The target was a PAS domain-containing protein from Sphingosinicella: MAIGSKVSALRRAKALPPVSTGTQERRLHLQAHNYWATLPRAGGVPLWHDFDPMLIDDRCTQSFVIDLEANEPPHLRLIGAALQVEGGVDTDVIGLADAPPGSLLMRISSYLPELLNRAVPLSVEAPYETAEGHPGIYRALLMPFTTDGTRIDVVFGVVSWRETVRESERPAAARIIPIRG

The starting design was a 92-residue helical minibinder: SDNEEKARKLIYEAFKTWFKVQVLAFIIEKSGKSDKAEKLLKKYEKKLEEMVDEVEELEEEADDDDEEEIEILKEILEKIKKLLEKLKKIMQ

The predicted pose of the binder on its target:
């Protein structure tokens, strides 16, 4: 059977990396936060231009950006391919309000008000139901940035997820940890 | 085959580079030029050159079974090349 667009062929060829889980995931999130904490501040959070994309590495398919441009509705941008597959979206830009119900994009974006209020990275660990209806757990790190020092207008997010077999693998409720810079 | 595995690993590296260059493009879009952005741009240009060389070596060694992986890889590298050229013009 003919394969559709080259993007579809890329997905079918399994060229996308597997989603990271477990202890290595926690080390990568901690490393990202420690990096954020070393950056110079402008108005309480680091400047977006100081972000080093080389630090994304193995997390690129599980990363995304929230663009909080003034006078426009917020957008999810640069949506990693694994997150696109999980959410059933075929684009790397959507309005924040258009995140599919029940998707990780929708769930993680719901922490945006608390991120903006606290102005420090948030680490989230929460139970959820996968798109297939199976119990799972996700872990996310949201990191705030500013383009000009006047407001938080960029958020970089990284997330990992997996199905769980036993209830003991899941917290009873979402755990939200603000991580002081 | 060994060549299939090499191609998949290189596709993964190309995809990571593509995503990181898109992040750099967004940094430049929102924050403008900087010495850091210029250094990163040069770093990704060098990475692209290395991957192009690896594709050429893979292409010389590959048989018909590897054509799809090589085609995907060339497409990703072309996207990286075009975006880096655009960013280079902006930085000038």
């Amino acid at each position: 059977m003919a394969i559709g667009s080259k993007v579809s062929a890329l997905r079918r060829a399994k060229a996308l990396p597997p989603v990271s889980t477990g202890t290595q995931e926690r080390r990568l999130h901690l490393q990202a936060h420690n990096y954020w904490a070393t950056l110079p501040r402008a108005g309480g959070v680091p400047l977006w231009h100081d972000f080093d994309p080389m630090l994304i590495d193995d997390r690129c398919t599980q990363s995304f950006v929230i663009d909080l441009e003034a006078n426009e509705p917020p957008h999810l941008r640069l949506i990693g391919a694994a997150l696109q597959v999980e959410g059933g979206v075929d684009t790397d830009v959507i309005g924040l309000a258009d995140a599919p119900p029940g998707s990780l994009l929708m769930r993680i974006s719901s922490y945006l008000p608390e991120l903006l209020n606290r102005a420090v990275p948030l680490s989230v660990e929460a139970p959820y139901e996968t798109a297939e209806g199976h119990p799972g757990i996700y872990r996310a790190l949201l990191m705030p940035f500013t383009t000009d020092g006047t407001r938080i207008d960029v958020v970089f997010g990284v997330v990992s997820w997996r199905e769980t077999v036993r209830e003991s693998e899941r917290p009873a409720a979402a755990r939200i940890i603000p991580i002081r810079g | 085959s060994d060549n299939e595995e090499k191609a998949r690993k290189l596709i993964y590296e190309a995809f990571k580079t593509w995503f990181k260059v898109q992040v750099l493009a967004f940094i430049i879009e929102k924050s403008g030029k900087s010495d850091k952005a210029e250094k990163l741009l040069k770093k990704y240009e060098k990475k692209l050159e290395e991957m192009v060389d690896e594709v050429e070596e893979l292409e010389e060694e590959a048989d018909d079974d590897d054509e799809e992986e090589i085609e995907i890889l060339k497409e990703i590298l072309e996207k990286i090349k075009k975006l880096l050229e655009k960013l280079k013009k902006i930085m000038q």

The binder's first helix lay across a hydrophobic patch formed by target Trp48, Phe51, Pro53, Ile56, Cys60 and Leu78, bordered by Asp57, Asp67, Glu69 and Arg77. Its second helix reached target Asp50 and Met54, and its third met target Lys6 and Leu10. All structures and binding effects here were computed, not measured. Each mutant was made from, and compared with, the best design so far, the incumbent.

The first mutant changed lysine 20 to leucine, glutamate 29 to lysine, lysine 30 to isoleucine and serine 31 to glycine, all in helix 1. Predicted affinity fell sharply. The three original charged residues had formed salt bridges with target Asp57, Arg77, Asp67 and Glu69. Removing those pairings probably hurt, and glycine can destabilize a helix, but the mutant could not be placed reliably on the target.

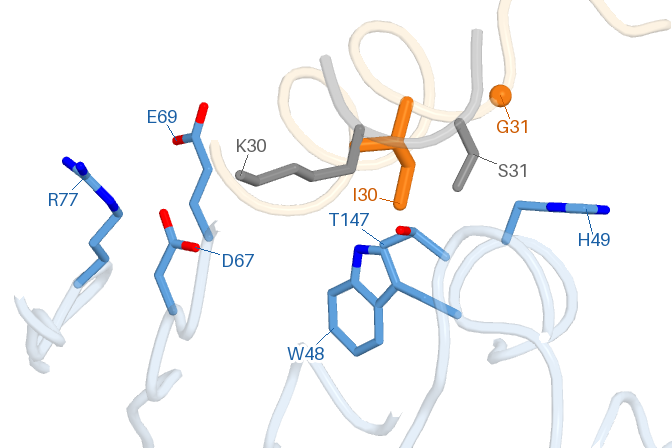
Lysine 30 to isoleucine and serine 31 to glycine near target Trp48, His49, Asp67 and Glu69, with old side chains gray, new ones orange and target residues blue. Each close-up shows one of several predicted models, with close polar atoms joined by dashes; some don't hold up in repeat predictions, and the text doesn't count them.

With phenylalanine 15 to glutamine, in helix 1, the modelled grip was tighter than before. The ring had touched target Leu10, Cys60, Thr61 and Ala81, and glutamine kept only Ala81. However, binder Tyr12, Phe19 and Lys20 gained contacts with target Thr61, Gly80 and Cys60, respectively, so the slimmer side chain may have let its neighbors settle. This became the incumbent.

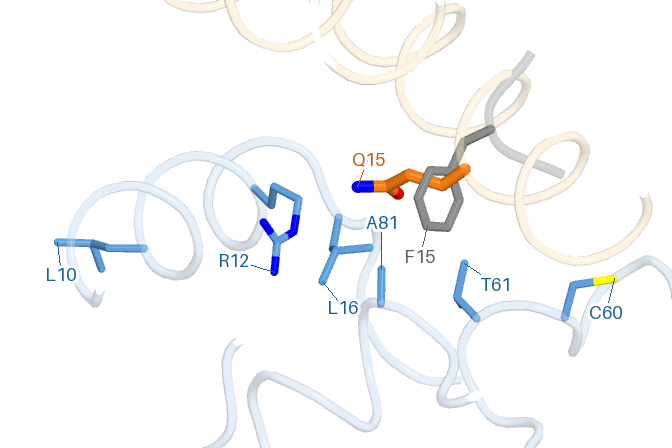
Phenylalanine 15 to glutamine, with target Leu10, Cys60, Thr61 and Ala81.

Next came phenylalanine 26 to isoleucine, isoleucine 27 to threonine and serine 31 to histidine in helix 1, with glutamate 68 to tryptophan in helix 3. In short, the prediction was much worse binding. Binder Ile26 lacked the ring's contacts with target Asp67 and Val154, Thr27 only grazed target Trp48 and His49, and Trp68 gave up a salt bridge to target Lys14. The binder shifted, and a new hydrogen bond from its His31 to target Thr147 evidently did not compensate.

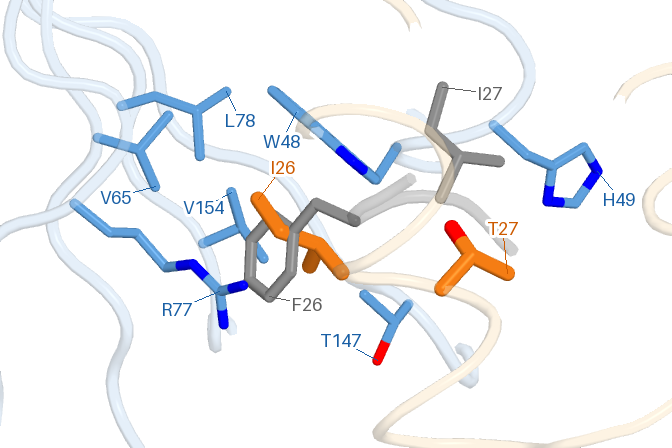
Phenylalanine 26 to isoleucine and isoleucine 27 to threonine, with target Trp48, His49, Val65 and Val154.

Changing arginine 8 to tyrosine in helix 1, tyrosine 44 to phenylalanine and leucine 48 to tyrosine in helix 2, and glutamate 68 to aspartate appeared to improve predicted binding. Binder Phe44 gained a hydrophobic contact with target Met54, and Asp68 traded the bridge to target Lys14 for a hydrogen bond to the backbone of target Lys6. Neither new tyrosine engaged much, but binder Lys20 now bonded to the backbone of target Ile56. No single mutation could be credited, and all four passed into the new incumbent.

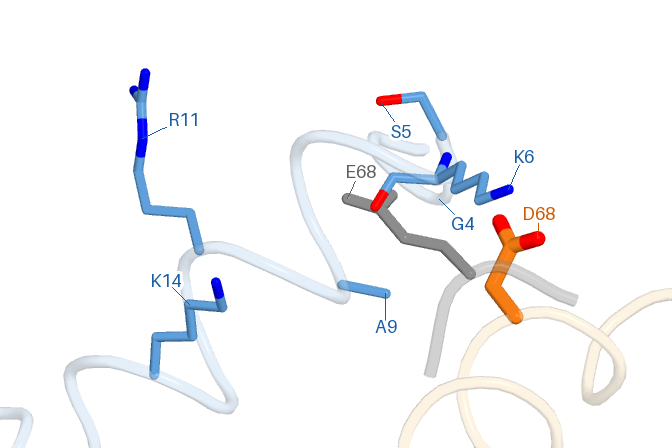
Glutamate 68 to aspartate, with target Ser5, Lys6 and Lys14.

Isoleucine 27 to leucine was computed to be about neutral for binding. Leucine still lay against target Trp48, His49 and Pro53 but lost Phe51, suggesting some tolerance of side-chain shape here. The incumbent stayed.

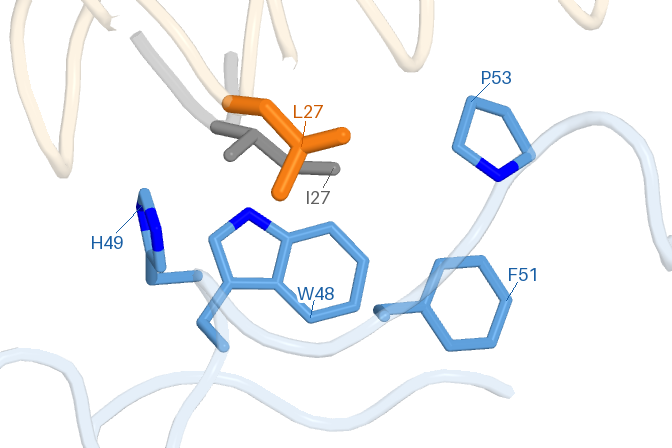
Isoleucine 27 to leucine, with target Trp48, His49, Phe51 and Pro53.

Another helix 1 mutant combined phenylalanine 19 to serine, lysine 20 to valine, valine 23 to isoleucine and glutamate 29 to tyrosine. As I read the prediction, it was a loss for binding. Binder Phe19 had nestled among target Ile56, Cys60, Ser63, Leu78 and Phe156, whereas serine reached only Cys60. The hydrogen bond to target Ile56 and the bridge to target Arg77 also went, and the binder moved, although its Ile23 picked up target Leu78 and Phe156.

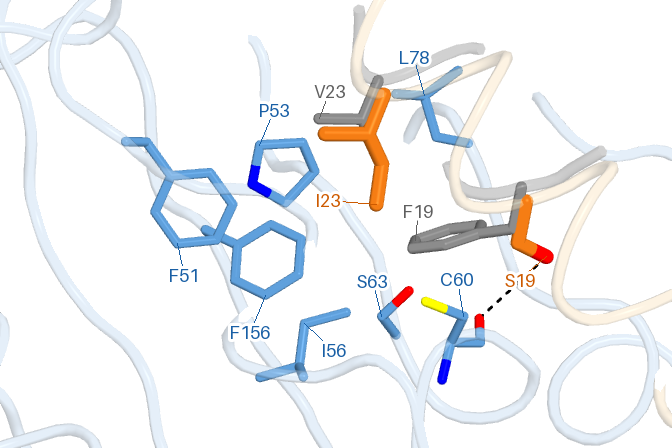
Valine 23 to isoleucine and phenylalanine 19 to serine, with target Ile56, Cys60, Leu78 and Phe156.

After glutamate 29 to phenylalanine, predicted affinity was essentially unchanged. The salt bridge to target Arg77 disappeared and the ring found no lasting partner, so that bridge seemed dispensable. The mutation was not kept.

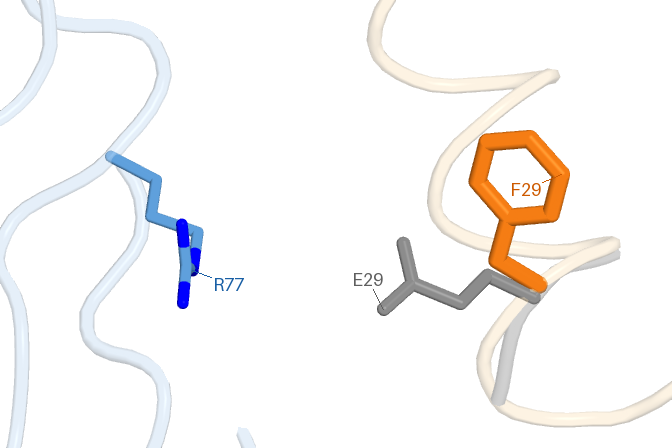
Glutamate 29 to phenylalanine, with target Arg77.

A mutant spanning all three helices carried isoleucine 27 to threonine, lysine 36 to arginine, phenylalanine 44 to tyrosine and glutamate 71 to arginine. Its modelled grip was about the same, and the incumbent stood. Binder Thr27 gained a hydrogen bond to target Trp48, while the other three positions lost their links to target Asp50, Met54 and Lys6. Either those links mattered little or gains offset losses.

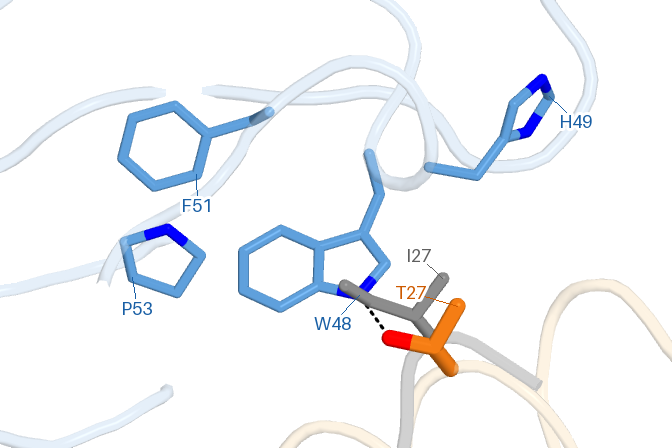
Isoleucine 27 to threonine, with target Trp48, His49, Phe51 and Pro53.

For leucine 24 to phenylalanine, isoleucine 27 to phenylalanine and serine 31 to threonine in helix 1, plus isoleucine 72 to valine in helix 3, the short answer was worse expected binding. Binder Phe27 kept target Trp48 and His49 but lost Phe51 and Pro53, the latter now pressed by binder Phe24. Binder Thr31 added target Trp48, and Val72 retained target Leu10. Two new rings a turn apart may have crowded this face, though the contacts did not establish that.

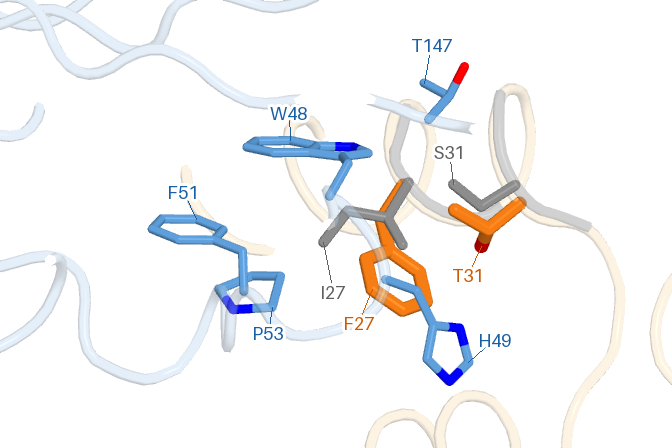
Isoleucine 27 to phenylalanine and serine 31 to threonine, with target Trp48, His49, Phe51 and Pro53.

Lysine 20 to isoleucine, on its own, appeared to impair computed binding. Lysine had rested along target Pro53, Ile56 and Cys60 while hydrogen bonding to the Ile56 backbone. Isoleucine kept only Pro53, presumably because it lacks both the reach and the polar tip.

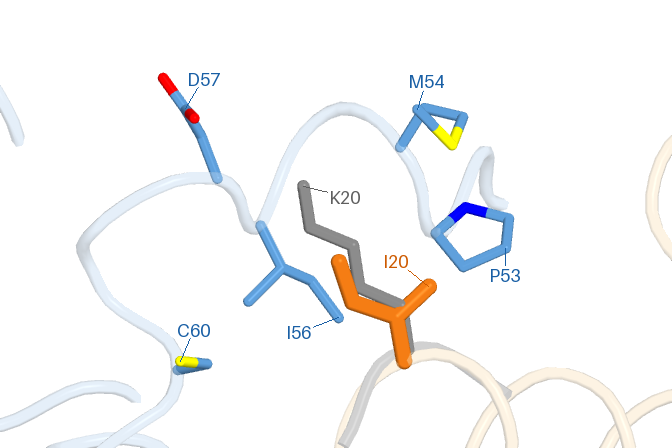
Lysine 20 to isoleucine, with target Pro53, Ile56 and Cys60.

Glutamate 4 to arginine, at the start of helix 1, was roughly binding-neutral in the prediction and was not adopted. A salt bridge to target Arg12 vanished with nothing in its place. Peripheral ion pairs often contribute little because water competes for both partners.

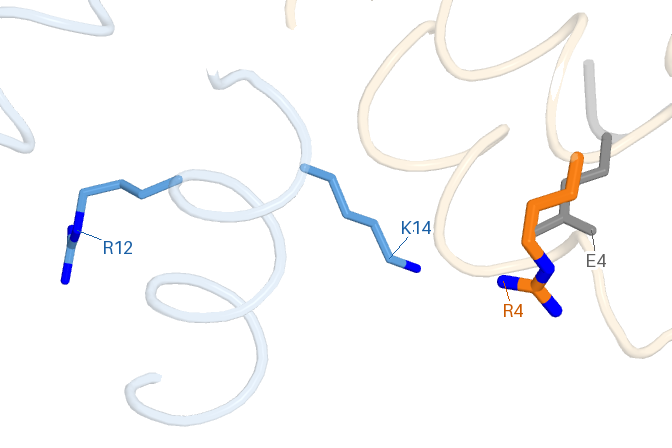
Glutamate 4 to arginine, with target Arg12 and Lys14.

Then came phenylalanine 19 to aspartate, leucine 40 to histidine in helix 2, aspartate 68 to isoleucine and isoleucine 72 to leucine. To my eye, this was a loss for predicted binding. Binder Asp19 held only target Cys60, while the other three positions kept their packing partners and each added a neighbor. The likeliest cause was a charged group replacing a ring in largely hydrophobic surroundings, though that change was not isolated.

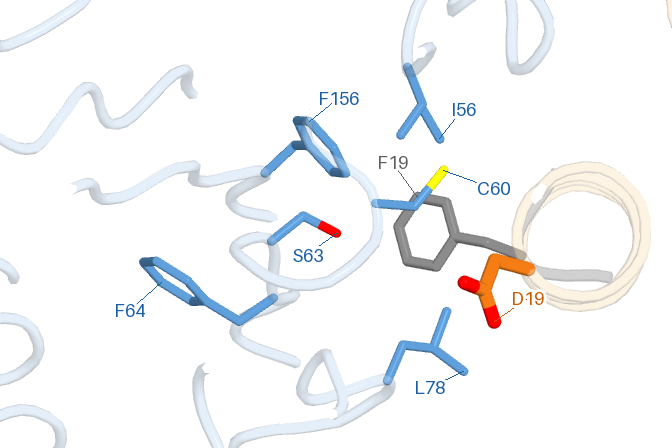
Phenylalanine 19 to aspartate, with target Ile56, Cys60, Leu78 and Phe156.

After phenylalanine 19 to isoleucine and glutamine 22 to phenylalanine in helix 1, with lysine 36 to leucine and lysine 43 to phenylalanine in helix 2, computed affinity was greatly reduced. Besides removing the Phe19 ring, this replaced binder residues that had touched target Leu78, Asp50 and Met54. No trustworthy bound arrangement emerged, so the new contacts could not be read.

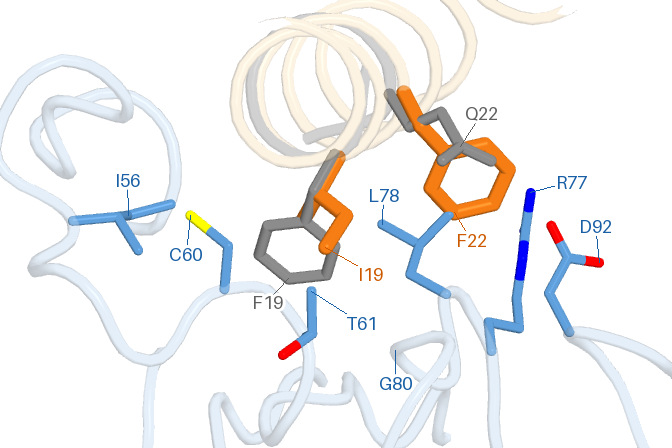
Phenylalanine 19 to isoleucine and glutamine 22 to phenylalanine, overlaid on the incumbent's pose, with target Ile56, Cys60, Arg77 and Leu78.

With tyrosine 8 to tryptophan, phenylalanine 19 to isoleucine, lysine 30 to glutamine and lysine 36 to tyrosine, the modelled grip was far looser. Binder Ile19 reached only target Cys60, hinting that hydrophobicity without the ring's size was insufficient. Binder Gln30 stayed against target Trp48 and Thr147 but, being uncharged, lost the bridges to Asp67 and Glu69. New contacts from binder Trp8 around target Ala13, and from binder Tyr36 to target Asp52, did not rescue it.

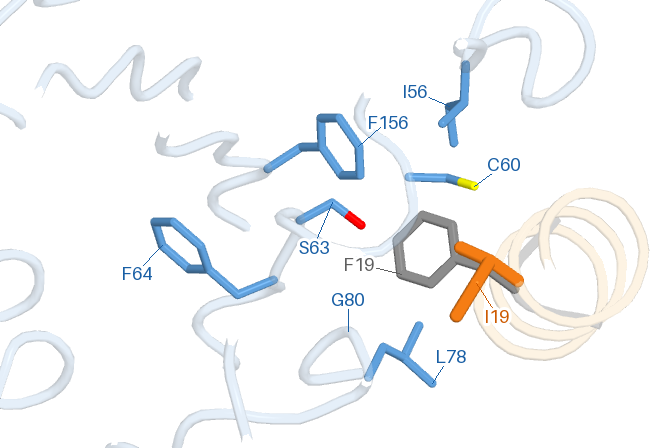
Phenylalanine 19 to isoleucine, with target Ile56, Cys60, Leu78 and Phe156.

The short version for glutamate 4 to aspartate was no real change in expected binding, so the incumbent remained. The shorter acid lost the bridge to target Arg12, again suggesting that this pair contributed little.

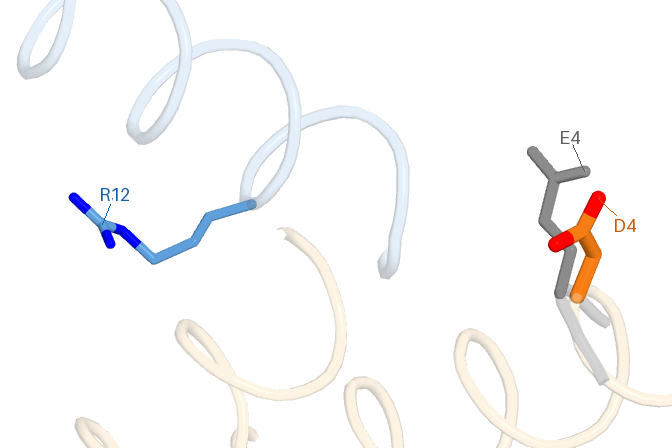
Glutamate 4 to aspartate, with target Arg12.

Lysine 20 to phenylalanine appeared to weaken predicted binding. The ring leaned on target Pro53 and Met54 but left Ile56 and Cys60, and it could not make lysine's hydrogen bond. Binder Phe19 and Val23 also lost touch with target Ile56, so the disturbance seemed to spread along the helix.

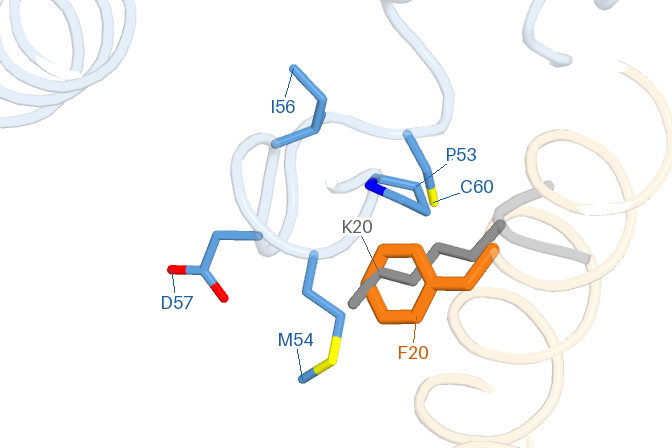
Lysine 20 to phenylalanine, with target Pro53, Met54, Ile56 and Cys60.

The best design overall, predicted to bind far better than the start, carried arginine 8 to tyrosine, phenylalanine 15 to glutamine, tyrosine 44 to phenylalanine, leucine 48 to tyrosine and glutamate 68 to aspartate: SDNEEKAYKLIYEAQKTWFKVQVLAFIIEKSGKSDKAEKLLKKFEKKYEEMVDEVEELEEEADDDDEDEIEILKEILEKIKKLLEKLKKIMQ

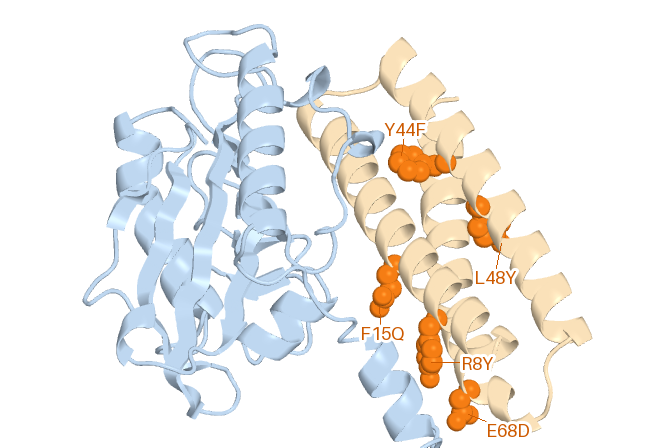
The final complex, with the target pale blue, the binder pale orange and side chains that differ from the start as orange spheres.

The predictions favored a binder whose first helix laid Phe19, Val23, Phe26 and Ile27 across the target's hydrophobic patch. Rings seemed best at binder positions 19 and 26, although these were only replaced alongside other mutations, while position 27 accepted leucine and position 15 preferred glutamine to phenylalanine. The favored design flanked this core with two lysines, Lys20 reaching the backbone of target Ile56 and, on less direct evidence of its worth, Lys30 pairing with target Asp67 and Glu69. The salt bridges from binder positions 4 and 29 looked optional. The changes to avoid were shrinking the core rings, making position 20 hydrophobic and, more tentatively, removing the charge at 30 or adding rings at both 24 and 27.